Interviewer: The target is a PqqD family protein from Myxococcia.

Target sequence: MSSLKQNSSVHFRNFDEHLILLDPNNALLHQLNEVGARIWELCDGQHTANEIANTLAQEYDVSVEQAREDLEQFTTQLKAKNLVTVGSSATT

Starting binder sequence: MKLSVTISFFSSLSKKKRKRLLRFIVDLLSEVYPPDDEEIERAYEEGMEKYSDIEVLKKLMKKAKKLQAKQLSRQASQQLDADLEEEQ

This is the structural model for those sequences.
Amino acid sequence: MSSLKQNSSVHFRNFDEHLILLDPNNALLHQLNEVGARIWELCDGQHTANEIANTLAQEYDVSVEQAREDLEQFTTQLKAKNLVTVGSSATT
Amino acid sequence: MKLSVTISFFSSLSKKKRKRLLRFIVDLLSEVYPPDDEEIERAYEEGMEKYSDIEVLKKLMKKAKKLQAKQLSRQASQQLDADLEEEQ
Repeated sequence: MSSLKQNSSVHFRNFDEHLILLDPNNALLHQLNEVGARIWELCDGQHTANEIANTLAQEYDVSVEQAREDLEQFTTQLKAKNLVTVGSSATT
Repeated sequence: MKLSVTISFFSSLSKKKRKRLLRFIVDLLSEVYPPDDEEIERAYEEGMEKYSDIEVLKKLMKKAKKLQAKQLSRQASQQLDADLEEEQ
């Protein structure tokens, strides 16, 4: 089972309803909206993508299929920027 | 949904919120590059006297890029020193 885990080198802090990430290895800032910040919080190495999608579907009252599509699009960007790592060793 | 801190996001904020975000960025950069926190603060203060909020944001991010390179150089130097001590 693969899981998503925040890259420990990334610093982040809330700014109002947004989350600001700083990637010190690239000196780049990223702003996440409310949903992105929630997904970021769930990338703790303890959740599979399916578990995250189920949580988002429940919290935002959308279908699991919609949540999965949104999650995949967002996490693809996170992976491409090295903001998260993919763990093969996550235990459910 | 997109990952960005963009000029668009910054420009959408009120004047007060733009200043708060700049202060927030200074604090965050100081946390990430702690040996250079005074340099970051000085760049912010000098920039706010001379330039618009957007130009200050650009200057802070340019400073951050320089500090990232400096931090990598410090790490490389520290590793070399450790290796030399081991050979003794």

Designer: All structures and outcomes here are computed predictions, not laboratory measurements.

Interviewer: Suppose the binder carries Lys2 to Asn and Phe9 to Trp. Would it bind more poorly?

Designer: No, it is predicted to bind better, and becomes the parent, the design the next trial builds on. Trp9 keeps phenylalanine's contacts with target His18 and Gln31, and its larger ring also reaches Ile20. Asn2 only grazes the target. Since they arrive together, neither substitution gets sole credit.

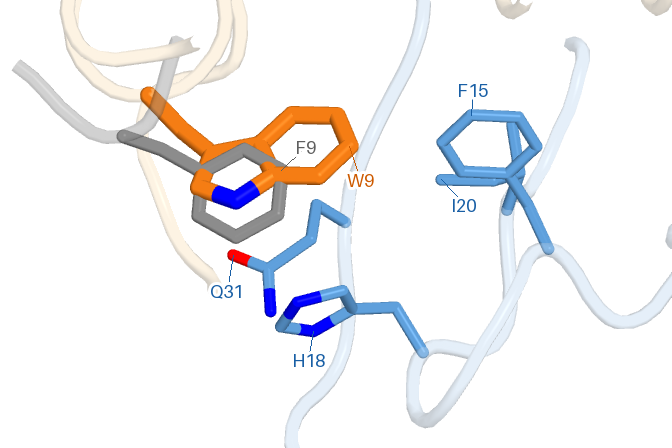
Phe9 to Trp near target His18, Ile20 and Gln31, with the old side chain gray, the new one orange and target residues blue. These views use one predicted model apiece and draw its polar contacts as dashes; the text counts only contacts that most of the models share.

Interviewer: Are Thr6 to Asp and Leu21 to Val bad news for binding?

Designer: Yes, predicted binding suffers badly, with no reliable placement of the binder. In the parent, Thr6 hydrogen-bonds to the backbone of target Leu29 and His30, while Leu21 rests against target Phe15. Either change could be responsible.

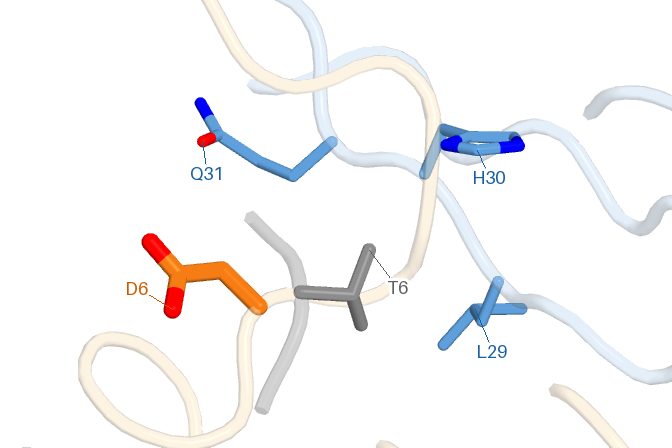
Thr6 to Asp, overlaid on the parent's pose, near target Leu29, His30 and Gln31.

Interviewer: Does binding get worse or better with Leu3 to Ala and Leu28 to Asp?

Designer: Much worse, the prediction says, and the pose is again uncertain. Leu3 lies against target Leu32, Phe74 and their neighbors, and Leu28 against target Arg13 and Leu22. Burying a charge beside Leu22 may be costly, but the pair isn't separated.

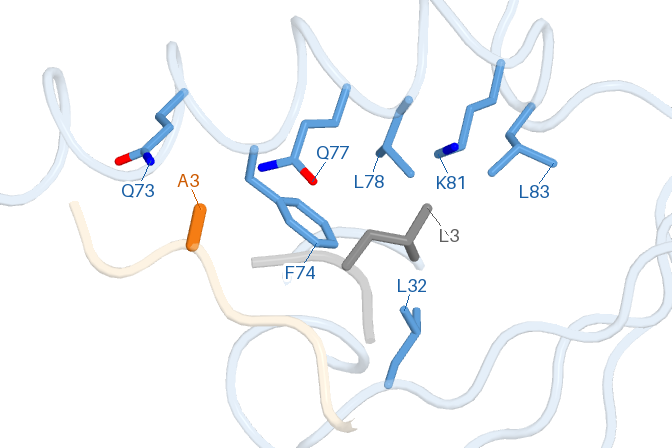
Leu3 to Ala, overlaid on the parent's pose, near target Leu32, Phe74, Gln77 and Lys81.

Interviewer: Is Trp9 to Tyr with Lys62 to Asp an improvement?

Designer: No, it is a predicted step backward. Tyr9 keeps target Gln31 but loses His18 and Ile20, while position 62 just brushes target Ala27 either way. That suggests the smaller ring is the cause.

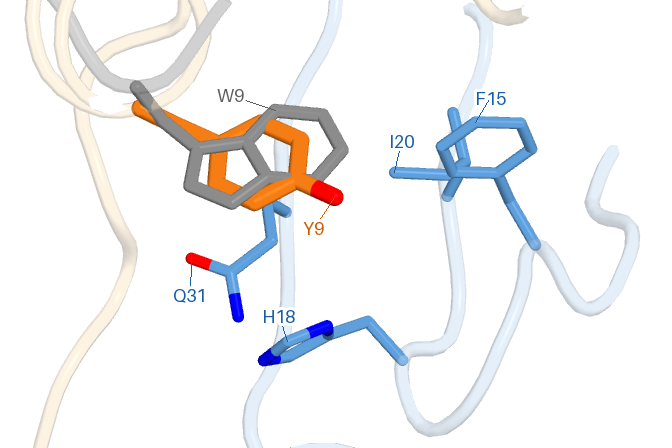
Trp9 to Tyr near target His18, Ile20 and Gln31.

Interviewer: Does Leu3 to Ile bind less well than the parent?

Designer: No, about as well in the model, so the parent stays. Isoleucine keeps target Leu32 and Phe74 but gives up His30, Gln77 and Lys81, so those contacts seem dispensable.

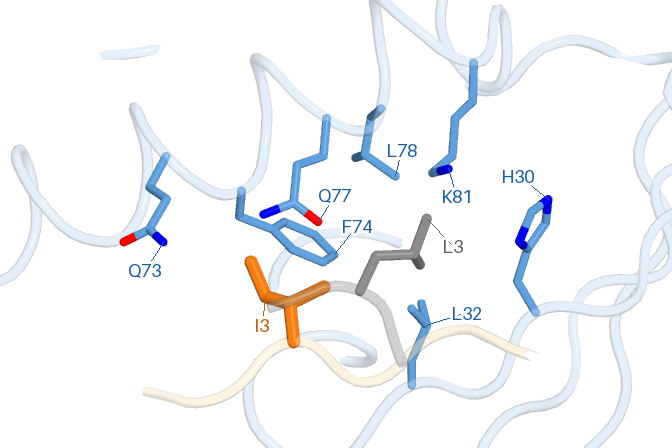
Leu3 to Ile near target His30, Leu32, Phe74, Gln77 and Lys81.

Interviewer: Should Trp9 to Gln with Leu29 to Tyr keep, gain or lose binding?

Designer: It is expected to lose a great deal, leaving no dependable pose. Glutamine removes the ring that covers target His18 and Ile20, and tyrosine may crowd target Leu22, where the binder's Leu29 sits. Both could contribute.

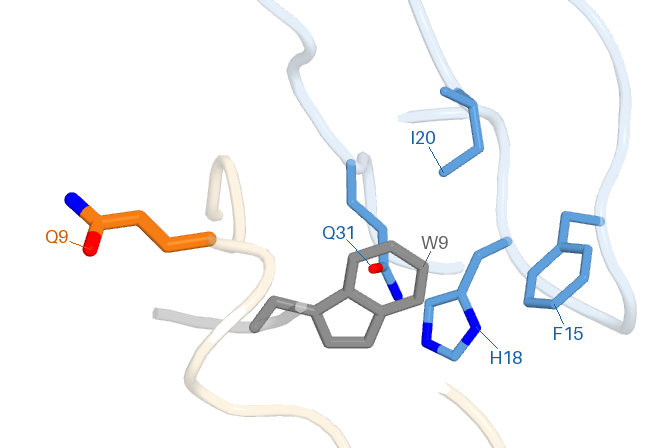
Trp9 to Gln near target His18, Ile20 and Gln31.

Interviewer: Suppose Phe24 to Val and Gln68 to Asp are present. Is the binder poorer?

Designer: No, it is modelled as about as good, and the parent stays. Phe24 spans target Arg13, Asn14, Phe15 and Ile20, whereas valine reaches only Arg13. Asp68 loosens the contact with target Pro24. Binder Leu13 and Leu21 pick up target Phe15 and Ile20, perhaps compensating.

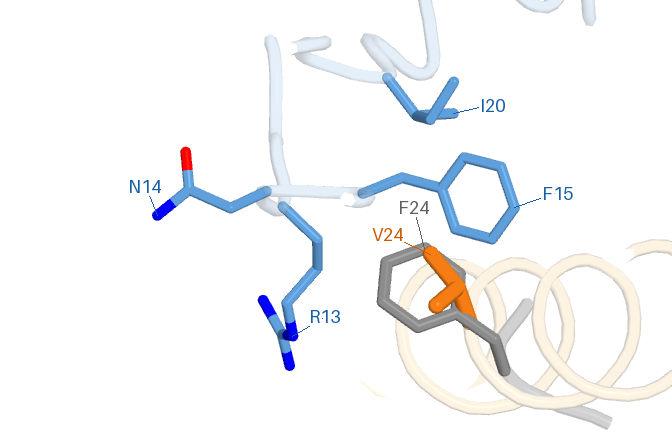
Phe24 to Val near target Arg13, Asn14, Phe15 and Ile20.

Interviewer: Is Arg20 to Glu bad news?

Designer: Yes, predicted binding suffers. Glutamate still touches target Phe15, but the salt bridge to Asp16 is gone, and the like charges probably repel.

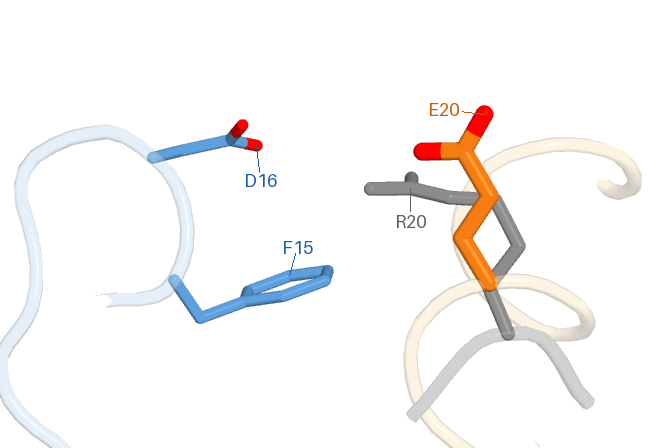
Arg20 to Glu near target Phe15 and Asp16.

Interviewer: Worse or better with Ala64 to Val?

Designer: Better, by the prediction, and this is the new parent. Alanine, in the binder's fourth helix, hardly reaches the target. Valine meets target Leu22, Ala27 and Leu29, plausibly filling a hydrophobic gap. Binder Val5 also gains a backbone hydrogen bond with target Leu29, as Thr6 loses its own.

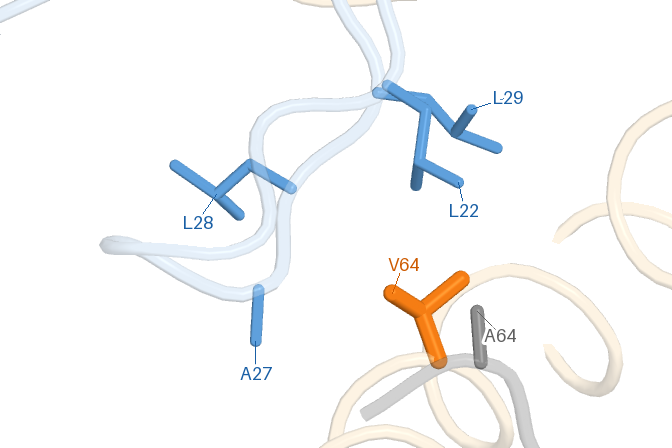
Ala64 to Val near target Leu22, Ala27 and Leu29, with the old binder overlaid on the new pose.

Interviewer: Is Leu21 to Val, by itself, an improvement?

Designer: No, a computed step backward. Leucine, in the second helix, now touches both target Phe15 and Ile20, and the shorter valine reaches only Phe15. Valine also suits helices less well.

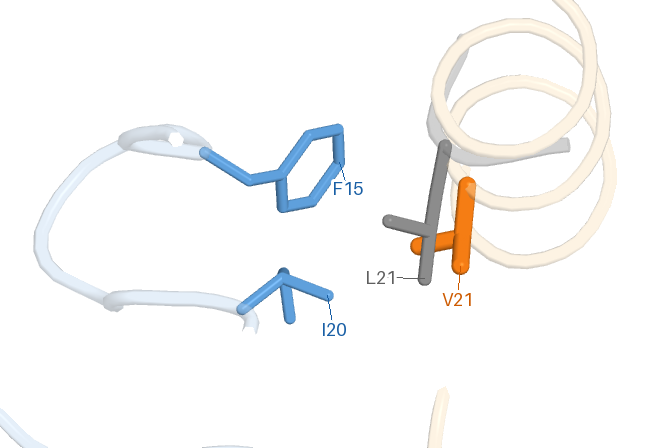
Leu21 to Val near target Phe15 and Ile20.

Interviewer: Does Met1 to Ser bind less well?

Designer: No, it is predicted to bind better and is carried forward. Methionine lies against target Val35, Gly36 and Phe74, while serine merely skims Gln77. The contacts don't explain the gain.

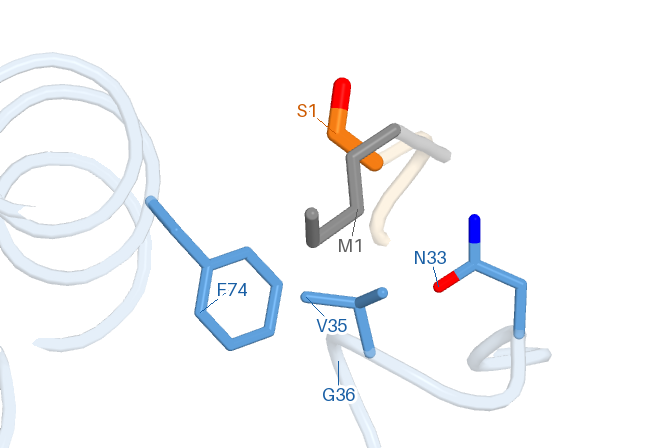
Met1 to Ser near target Val35, Gly36 and Phe74.

Interviewer: Should Ser4 to Pro keep, gain or lose binding?

Designer: It is expected to keep it, and the parent stays. Serine's backbone hydrogen bond to target His30 gives way to light contact with Leu29, His30 and Gln31, so that bond appears expendable.

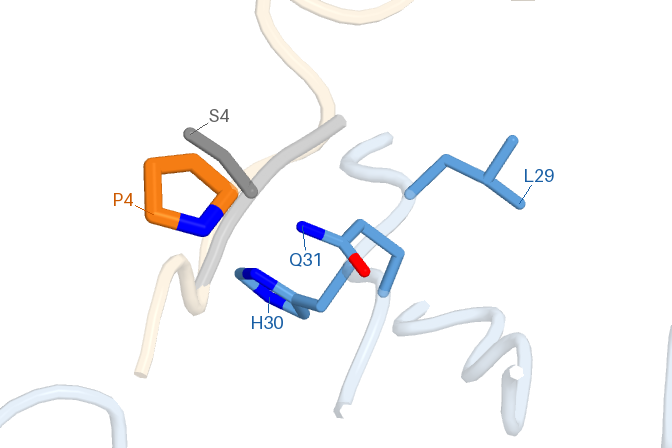
Ser4 to Pro near target Leu29, His30 and Gln31.

Interviewer: Suppose Asn2 to Phe is present. Is the binder poorer?

Designer: No, predicted binding is about the same, so Asn2 remains. Asparagine only grazes target Gln31, while the ring settles against Leu32, Phe74 and Gln77. The added hydrophobic contact brings no clear benefit.

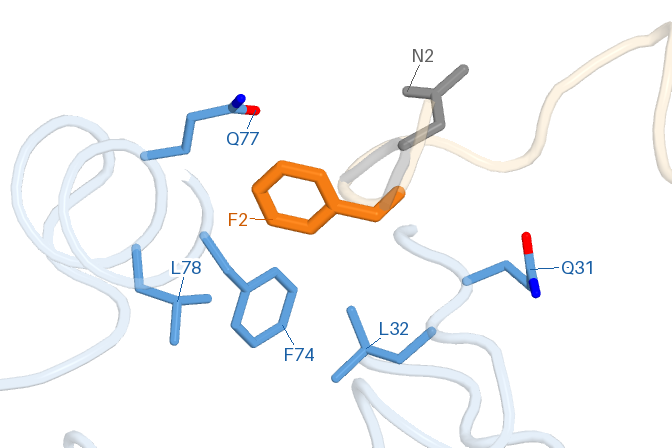
Asn2 to Phe near target Gln31, Leu32, Phe74 and Gln77.

Interviewer: Are Leu3 to Gly and Ser4 to Pro together bad news?

Designer: No, good news: predicted binding rises, and both enter the parent. Position 3 gives up its contacts around target Phe74 and Lys81 and forms a backbone-to-backbone hydrogen bond with Gln31. Binder Ser1 also bonds to Gln31, and Asn2 meets target Leu32 and bonds to Asn33's backbone. Proline alone is neutral, so glycine's flexibility, perhaps with proline's help, probably lets this loop settle along the target's strand.

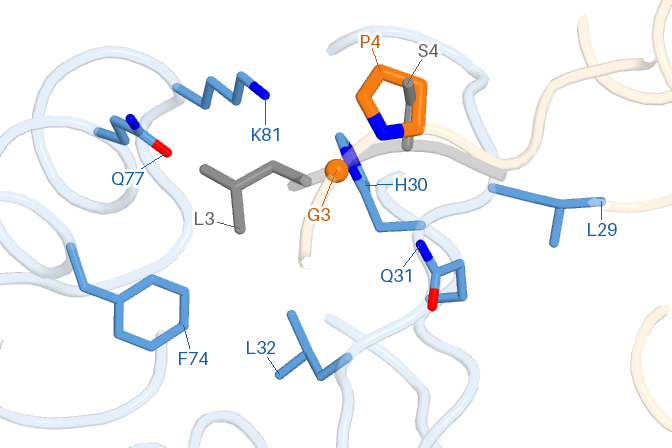
Leu3 to Gly and Ser4 to Pro near target His30, Gln31, Leu32 and Phe74.

Interviewer: Worse or better with Leu21 to Val and Gln75 to Arg?

Designer: Far worse, according to the model. Val21 again loses target Ile20, and binder Trp9 slips off target His18. Position 75 has no steady contact either way, so suspicion falls on valine.

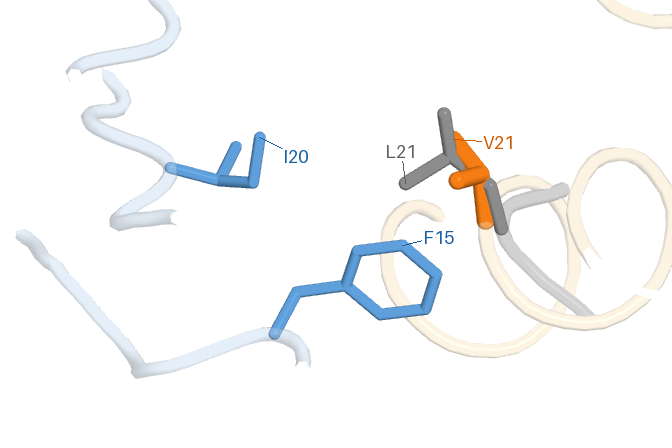
Leu21 to Val near target Phe15 and Ile20.

Interviewer: Is Lys19 to Leu with Val32 to Ala an improvement?

Designer: No, it is a predicted setback. Position 19 makes no lasting target contact. Ala32 keeps target His11 and Leu22 and adds Pro24, but binder Tyr33 loses target Leu22 and Trp9 loses its hydrogen bond to Gln31. Alanine may fill the space less well, though neither substitution is isolated.

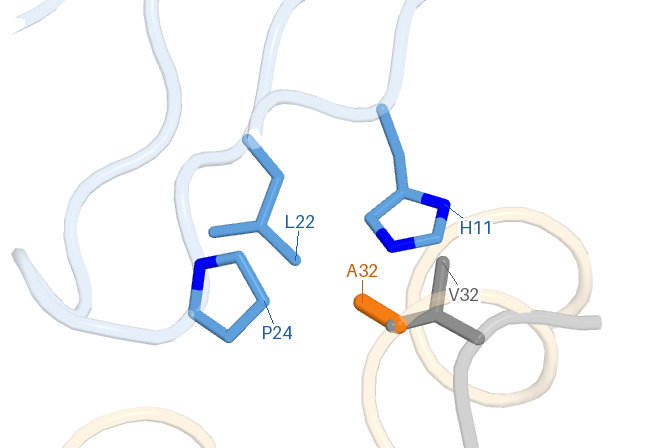
Val32 to Ala near target His11, Leu22 and Pro24.

Interviewer: Does Phe24 to Ile with Ile25 to Val bind less well?

Designer: No, just as well in the prediction, and the parent stays. Ile24 loses target Asn14 but keeps Arg13, Phe15 and Ile20, and Val25 still meets target Leu29. Smaller hydrophobic side chains seem sufficient here.

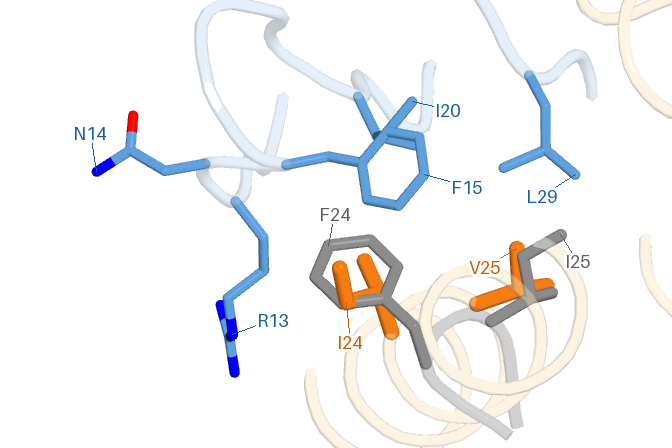
Phe24 to Ile and Ile25 to Val near target Arg13, Phe15, Ile20 and Leu29.

Interviewer: Should Leu21 to Val alone, on this parent, keep, gain or lose binding?

Designer: It is expected to lose heavily. Val21 drops target Ile20, while binder Trp9 and Tyr33 lose target His18 and Leu22. Valine thus produces a large loss without any change at Gln75.

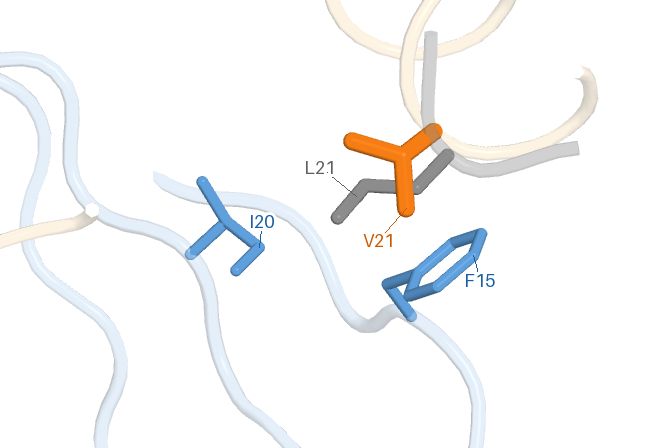
Leu21 to Val near target Phe15 and Ile20.

Interviewer: Which design is best overall?

Designer: The one combining Met1 to Ser, Lys2 to Asn, Leu3 to Gly, Ser4 to Pro, Phe9 to Trp and Ala64 to Val. It has a confidently modelled interface and is predicted to bind far better than the start.

Final sequence: SNGPVTISWFSSLSKKKRKRLLRFIVDLLSEVYPPDDEEIERAYEEGMEKYSDIEVLKKLMKKVKKLQAKQLSRQASQQLDADLEEEQ

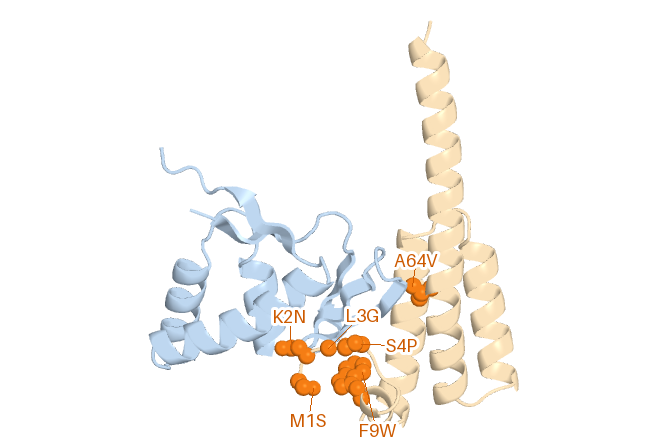
The final complex, with the target pale blue, the binder pale orange and side chains that differ from the start as orange spheres.

Interviewer: What does this target want from a binder?

Designer: The predictions favor hydrophobic cover over the target's strands: tryptophan at binder position 9 against His18 and Gln31, leucine at 21 against Phe15 and Ile20, and valine at 64 by Ala27. Binder Leu29 and Val32 cover target Leu22 and seem best kept, while 24 and 25 tolerate smaller hydrophobic residues. At the edge, they favor a positive charge at 20 facing target Asp16, and the final design also pairs Lys17 with target Asp16 and Glu17, and Glu31 with target Arg13.

In the N-terminal loop, they favor serine at 1 and glycine at 3 beside Pro4, with backbone hydrogen bonds to target Leu29 and Gln31. Extra bulk toward target Phe74 earns nothing evident. They weigh against valine at 21 and glutamate at 20 and, less certainly because these come in paired substitutions, against smaller residues at 9 or 32, aspartate at 6 or 28, and tyrosine at 29.